# Substitutions in a minibinder against a DUF2786 protein

The target was a DUF2786 domain-containing protein from Burkholderiaceae.

Target sequence: MTTPAERTKAVIETRRFLQMLASDDSLTDPSKIREAAMRLLRHYPLDVDLAVSAAAFPNVWLSPEASQPRSAVGVDRKTRHRF

Starting binder sequence: SRKALAEFLLNTALGFALAGLVDEETIEFFGLVAAKELGGDPKKYVEAFKNSEEFLKKLEELFKNIGDAEAVDRVSKEFIEAAEKIFDEVEKSS

In silico complex, binder last:
Amino acid sequence: MTTPAERTKAVIETRRFLQMLASDDSLTDPSKIREAAMRLLRHYPLDVDLAVSAAAFPNVWLSPEASQPRSAVGVDRKTRHRF
Amino acid sequence: SRKALAEFLLNTALGFALAGLVDEETIEFFGLVAAKELGGDPKKYVEAFKNSEEFLKKLEELFKNIGDAEAVDRVSKEFIEAAEKIFDEVEKSS
């Protein structure tokens, strides 16, 4: 069973991958995948959309702020998950 | 791997289910990525996704059930299976 944290992380990582496809000059081979990724990104959820959904359905989604800054769960020396 | 590809398609679909917006551009993207990763004719993959009643039903069920964690988990597994069947169908016809 996928946890809310895992599900939110998967969507965030997928958005990052789509952004990489949209900006990857090495994918100019016919440019269809790069253009398709750009079109999908017009509507793909942002962090604010995930936060709104997590408030409405906390058993399905976790807010990106609660899950994101570092997956580090222990002490943080320089990077703080508050960022 | 084919499972990892199906999981990527699922996570793309989950994002659009959260946003409440999916269209033929998403289905076209699924076909393009599948052809790039698995080889073969992008048009065959796109047509296979567009014509699969099972796959489109699972996509619709993700949207309808996006607020129900148990239903999302169940439909997610079924979505992956439906996507893998499409990969098999196109690869066999390639």

All structures and outcomes reported here came from computation, not from laboratory measurement.

## Step 1: E25Y + I66F

With E25Y + I66F, the target was predicted to be held far more weakly. In the parent, the best design so far, binder E25 on helix 2 had rested against target R39, and loop residue I66 against target W61. The variant could not be placed reliably on the target and was discarded. Aromatic bulk at either site, or the loss of an acid beside R39, may have been responsible.

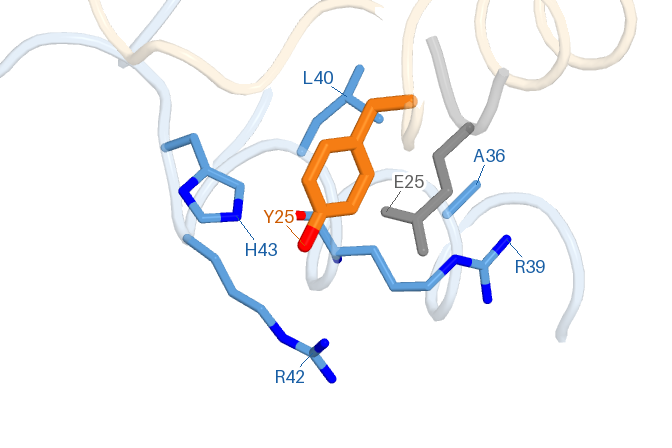
E25Y overlaid on the parent's pose near target R39, L40 and H43, with the old side chain gray, the new one orange and target residues blue. Throughout, dashed lines are the polar contacts of just the one model drawn; the text follows the consensus of the predictions, so the two can differ.

## Step 2: A19L + L21K + F63A

The net result of A19L + L21K + F63A was improved predicted binding. On helix 1, binder A19 had only grazed target H43 and P45, whereas leucine lay against P45 and D49. Binder loop residue 21 kept its contact with target H43, position 63 had no stable contact in either form, and binder L18 lost target L50. The longer reach at position 19 was a plausible, though not isolated, source of the gain. This variant became the parent.

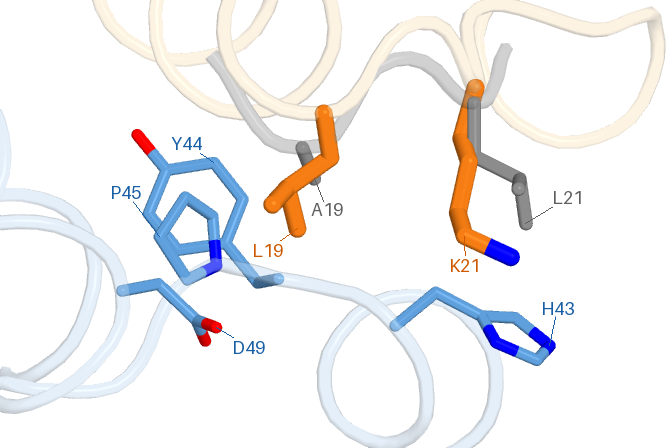
A19L and L21K beside target H43, Y44, P45 and D49.

## Step 3: F16K + D68Q

Relative to the parent, F16K + D68Q greatly reduced modelled binding. Binder F16 on helix 1 had nestled against target L40, H43 and Y44, while loop residue D68 had merely brushed target V60. No dependable complex emerged, and the parent was kept. Replacing a well-packed ring with a flexible, charged chain seemed the likelier cause.

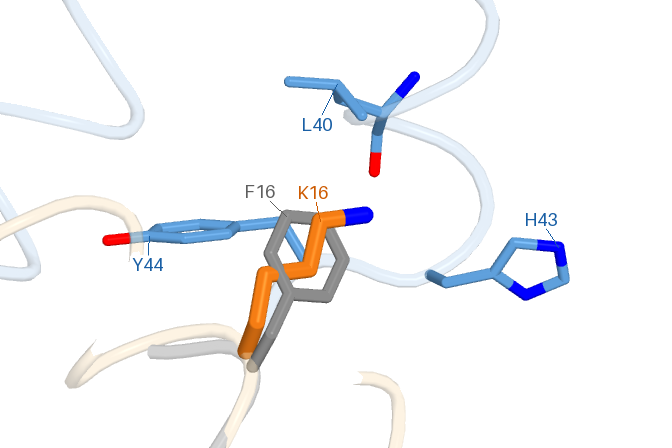
F16K superimposed on the parent's pose, with target L40, H43 and Y44.

## Step 4: N11K + L18V + V72E

The N11K + L18V + V72E substitutions sharply lowered predicted affinity. Binder L18 on helix 1 had touched target P45, S53 and W61, but the shorter valine missed S53. Binder K11 kept the backbone hydrogen bond to target Y44 and gained A10. On helix 5, binder E72 traded packing against target R7 for a salt bridge.

Elsewhere, binder L19 reached target Y44 and binder E28 paired with target R39, while binder F8, L32 and A69 lost target T14, I33 and N59, respectively. The new salt bridges apparently did not offset the thinner packing, and the variant was dropped.

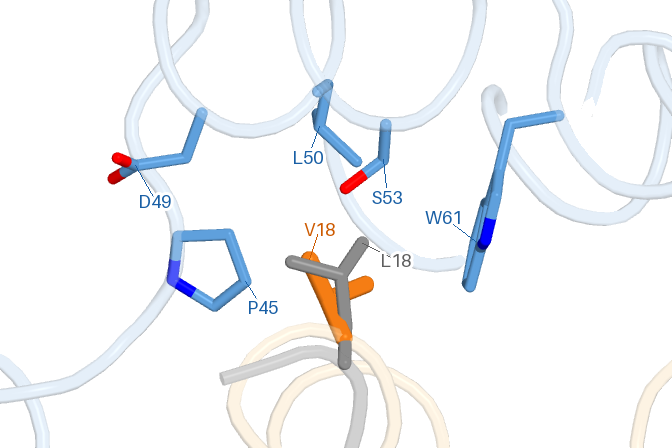
L18V among target P45, D49, L50, S53 and W61.

## Step 5: D68K + V72I + D73I

Our calculations indicated that D68K + V72I + D73I strongly disfavored complex formation. Binder D73 on helix 5 had formed a salt bridge with target R7, hydrogen-bonded to the T2 backbone and touched M1. Binder V72 had also met R7, and D68 had been marginal. The variant had no credible binding mode and was set aside. Isoleucine can make neither of D73's polar bonds, which pointed to that substitution.

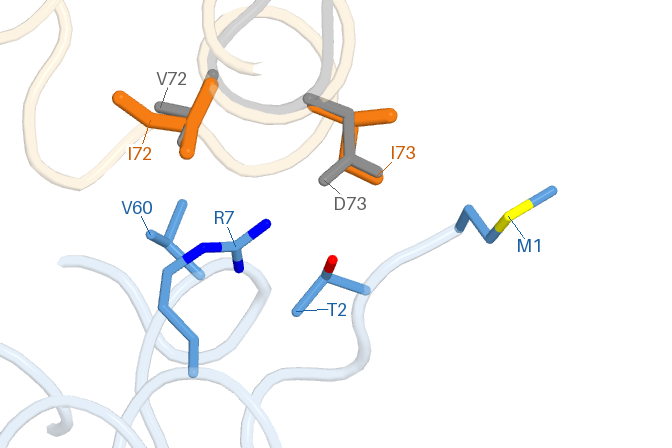
D73I and V72I laid onto the parent's pose, with target M1, T2, R7 and V60.

## Step 6: L14F + F16W + E25L

Adopting L14F + F16W + E25L was expected to loosen the hold on the target greatly. Binder L14 on helix 1 had only skimmed target R7, V11 and W61. Larger rings there and at binder F16 may have crowded the interface, while E25L removed the acid next to target R39. With no reliable model of the complex, these causes could not be separated. The parent remained.

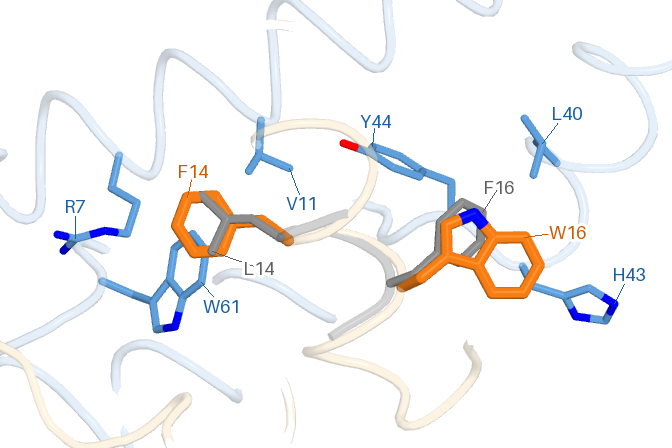
F16W and L14F with target R7, V11, L40, H43, Y44 and W61.

## Step 7: N11E + K36R

On balance, N11E + K36R left predicted binding essentially unaffected. Binder E11 retained the backbone hydrogen bond to target Y44 and added A10, and binder R36 on helix 2 met target I33 as lysine had. Binder L18 regained target L50, while binder F8 and L32 lost target T14 and I33. Those two losses had also occurred in step 4, so they were unlikely to explain that decline alone. Neither substitution was carried forward.

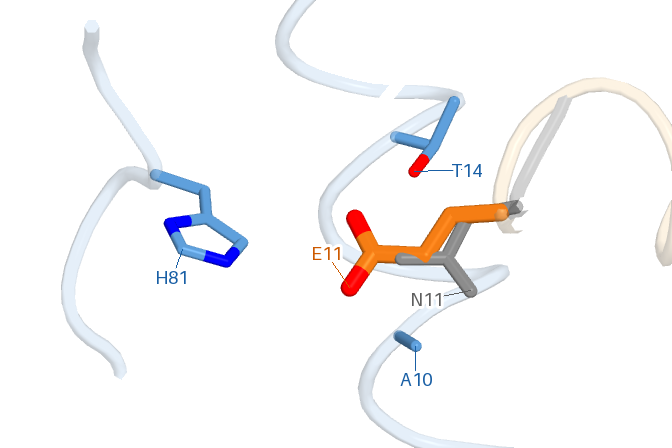
N11E near target A10, T14 and H81.

## Step 8: L19K + V72I + S94Q

Compared with the parent, L19K + V72I + S94Q improved modelled binding. Binder K19 preserved leucine's contacts with target P45 and D49, and added a salt bridge to D49 and a hydrogen bond to the H43 backbone. Lysine probably suited this site because its hydrocarbon stem can pack while its amine makes polar bonds.

Binder I72 met target R7 as valine had, terminal residue 94 made no lasting contact, and binder A69 lost target N59. All three substitutions entered the new parent, which also suggested that V72I had not driven the decline in step 5.

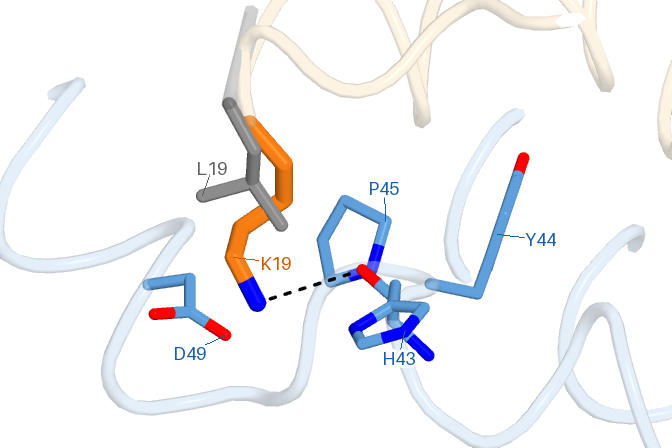
L19K beside target H43, Y44, P45 and D49.

## Step 9: N11D + F29Y + D73E

The N11D + F29Y + D73E substitutions markedly reduced predicted affinity. Binder F29 on helix 2 had occupied a nonpolar patch formed by target L18, L21, A36, A37 and L40, where a hydroxyl might lack room or a partner. D73E lengthened the acid facing target R7, and N11D put a charge beside target T14. Each change looked conservative, yet together they gave no trustworthy pose and were rejected.

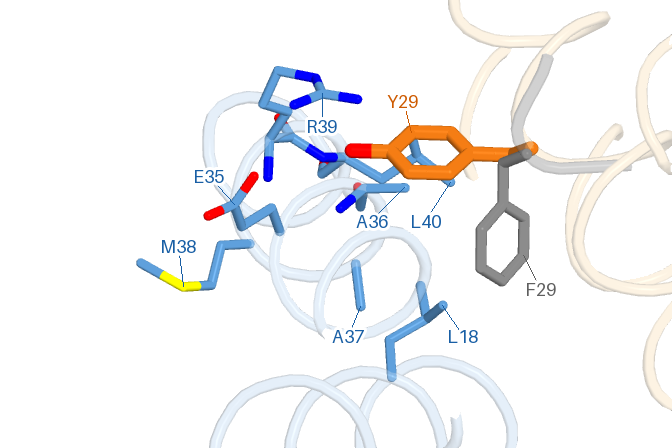
F29Y overlaid on the parent's pose among target L18, A36, A37 and L40.

## Step 10: K19A + F29L + L32R

In our calculations, K19A + F29L + L32R weighed heavily against complex formation. Alanine could not make binder K19's salt bridge to target D49, and leucine offered less surface to the patch around binder F29. Binder L32 on helix 2 had lain against target K32 and I33, so arginine risked charge repulsion. The complex could not be modelled with confidence, leaving each contribution unknown. The parent stood.

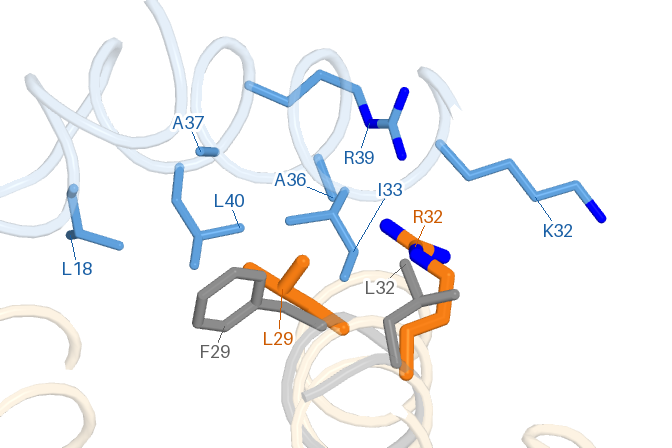
F29L and L32R superimposed on the parent's pose, with target L18, K32, I33, A36, A37 and L40.

## Step 11: F8L + N11S + F29Y

Under F8L + N11S + F29Y, the target was predicted to be bound much less tightly. Binder F8 on helix 1 had contacted target T14 and F17, and binder N11 had also met T14. Both became smaller. As in step 9, tyrosine at position 29 coincided with an unresolved binding mode, casting suspicion on the hydroxyl without isolating it. The variant was not kept.

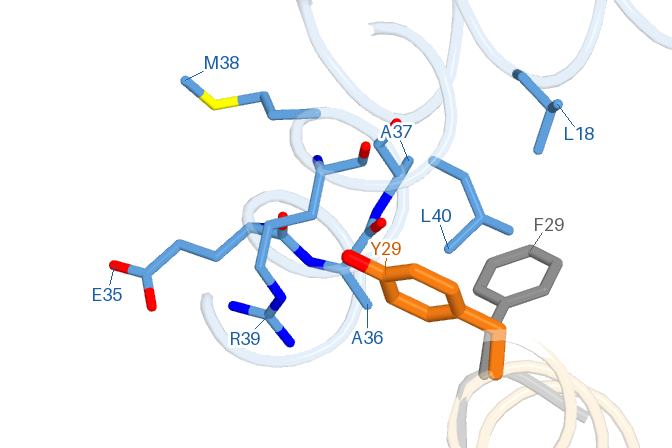
F29Y laid onto the parent's pose near target L18, A36, A37 and L40.

## Step 12: G15A + D23N

The overall effect of G15A + D23N was little change in computed binding. Binder G15 on helix 1 had scarcely reached target V11, Y44 and P45, and alanine packed against all three. Loop residue 23 still had no steady partner.

Binder N11 gained target A10 but lost its hydrogen bond to Y44. Binder A69 recovered target N59, while binder L18 and I72 lost target D49 and R7. Gains and losses appeared to cancel, and the parent was retained.

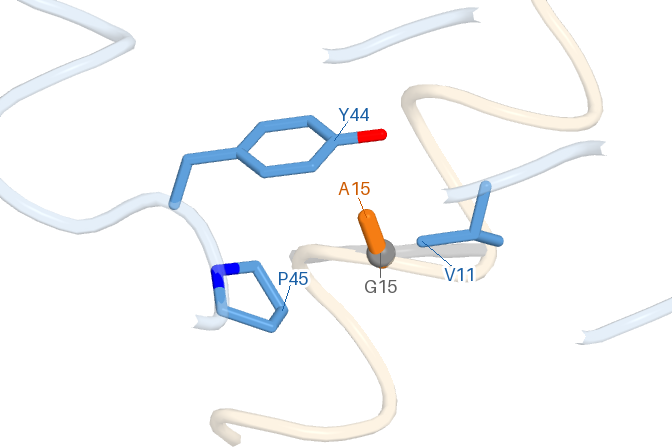
G15A facing target V11, Y44 and P45.

## Step 13: T26N + F29R + D73N

Against the parent, T26N + F29R + D73N weakened predicted binding severely. Binder T26 on helix 2 had made only glancing contact with target L40. The more probable liabilities were F29R, which introduced a charge at the nonpolar patch, and D73N, which removed the charge paired with target R7. No convincing complex was obtained, and the variant was discarded.

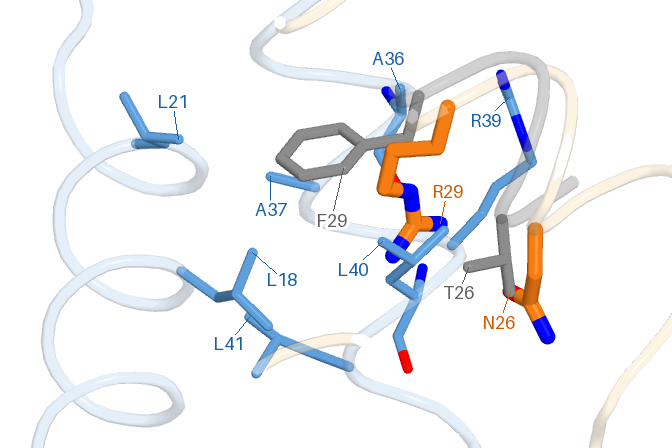
F29R and T26N overlaid on the parent's pose, with target L18, L21, A36, A37 and L40.

## Step 14: T12I + T26V

The T12I + T26V substitutions enhanced predicted affinity. Binder T12 on helix 1 had lightly touched target T14, L40 and Y44, whereas isoleucine settled against T14 and L18. Binder V26 remained at the fringe of target L40, and binder A69 regained target N59. Both substitutions removed a hydroxyl near nonpolar surface, although the contacts pointed mainly to position 12. The variant became the parent.

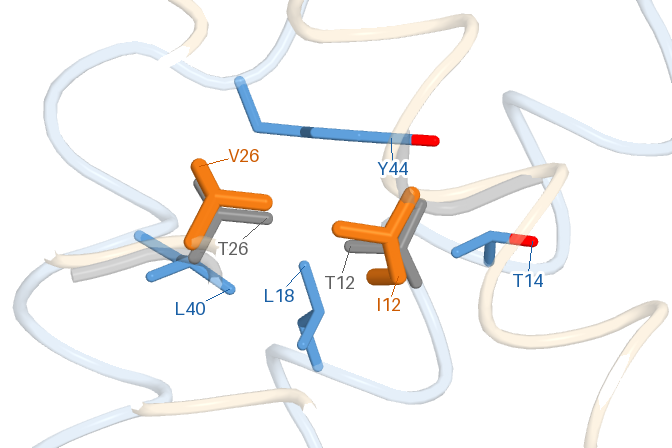
T12I and T26V with target T14, L18, L40 and Y44.

## Step 15: F16P + I72V + A83L

Our calculations showed F16P + I72V + A83L to be highly unfavorable for complex formation. Binder P16 kept target Y44 but lost L40 and H43, and proline may also have distorted helix 1. Binder V72 still met target R7, and position 83 had no stable target contact.

Binder L14 gained target V11, and binder I66 formed a backbone hydrogen bond with target W61. However, binder F8, L18 and K36 lost target T14, D49 and I33, respectively. Since valine had served at position 72 in earlier parents, F16P was the leading suspect. The parent was unchanged.

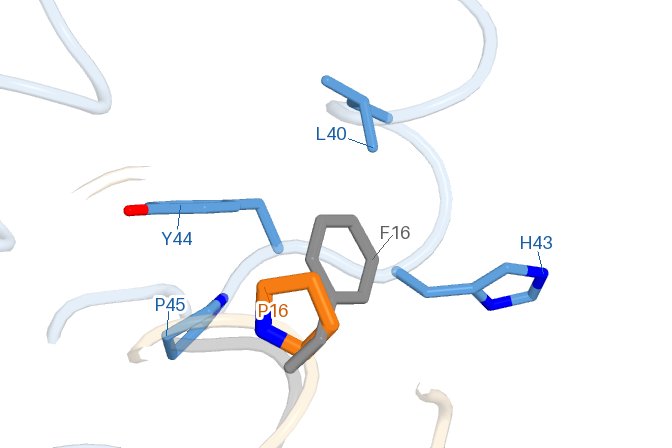
F16P beside target L40, H43, Y44 and P45.

## Step 16: K19N + E25D + K77A

With K19N + E25D + K77A, the target was expected to be held more weakly. Binder N19 kept target P45 and the hydrogen bond to the H43 backbone, but lost both the packing and the salt bridge with D49. Binder D25 still met target R39, and position 77 had no persistent contact. Binder V26 gained target L40, while binder A69 lost target N59. The shorter, neutral side chain at position 19 offered the simplest explanation, and the variant was not adopted.

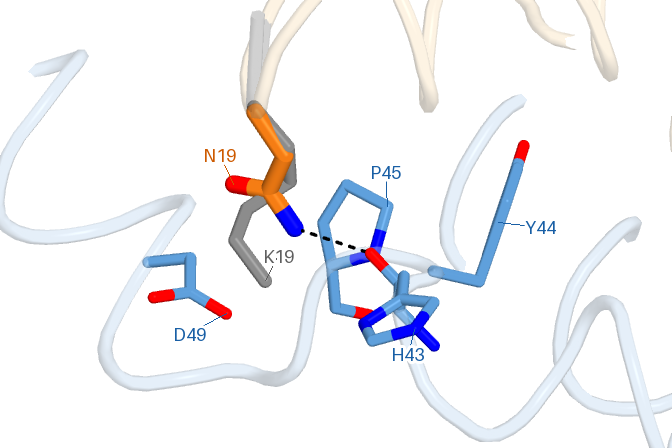
K19N near target H43, Y44, P45 and D49.

## Final design and target preferences

The best design overall came from step 14. It carried T12I + A19K + L21K + T26V + F63A + V72I + S94Q relative to the start, and was predicted to bind far better, with a confidently modelled interface.

Final binder sequence: SRKALAEFLLNIALGFALKGKVDEEVIEFFGLVAAKELGGDPKKYVEAFKNSEEFLKKLEELAKNIGDAEAIDRVSKEFIEAAEKIFDEVEKSQ

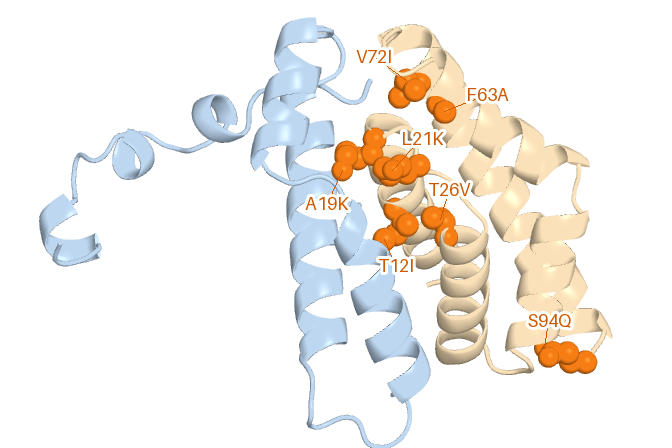
The final complex, with the target pale blue, the binder pale orange and side chains that differ from the start as orange spheres.

Because substitutions were always combined, the preferences at individual positions were inferred. The predictions favored phenylalanine at binder position 29, against target L18, L21, A36, A37 and L40, and at position 16, against target L40, H43 and Y44. They also favored aspartate at binder position 73, bonded to target R7 and the T2 backbone. Every variant that altered one of these three residues fared far worse, even when the replacement was chemically similar.

Around these anchors, the models favored lysine at binder position 19, long enough to cross target P45 and pair with D49, and nonpolar isoleucine at position 12, against target T14 and L18. They also supported keeping binder F8 against target F17, binder L18 against target P45, S53 and W61, an acid at position 25 beside target R39, and valine or isoleucine at position 72. The changes to avoid were charge, a hydroxyl or altered size at the two phenylalanine anchors, proline within helix 1, and shortening side chains that already reached the target.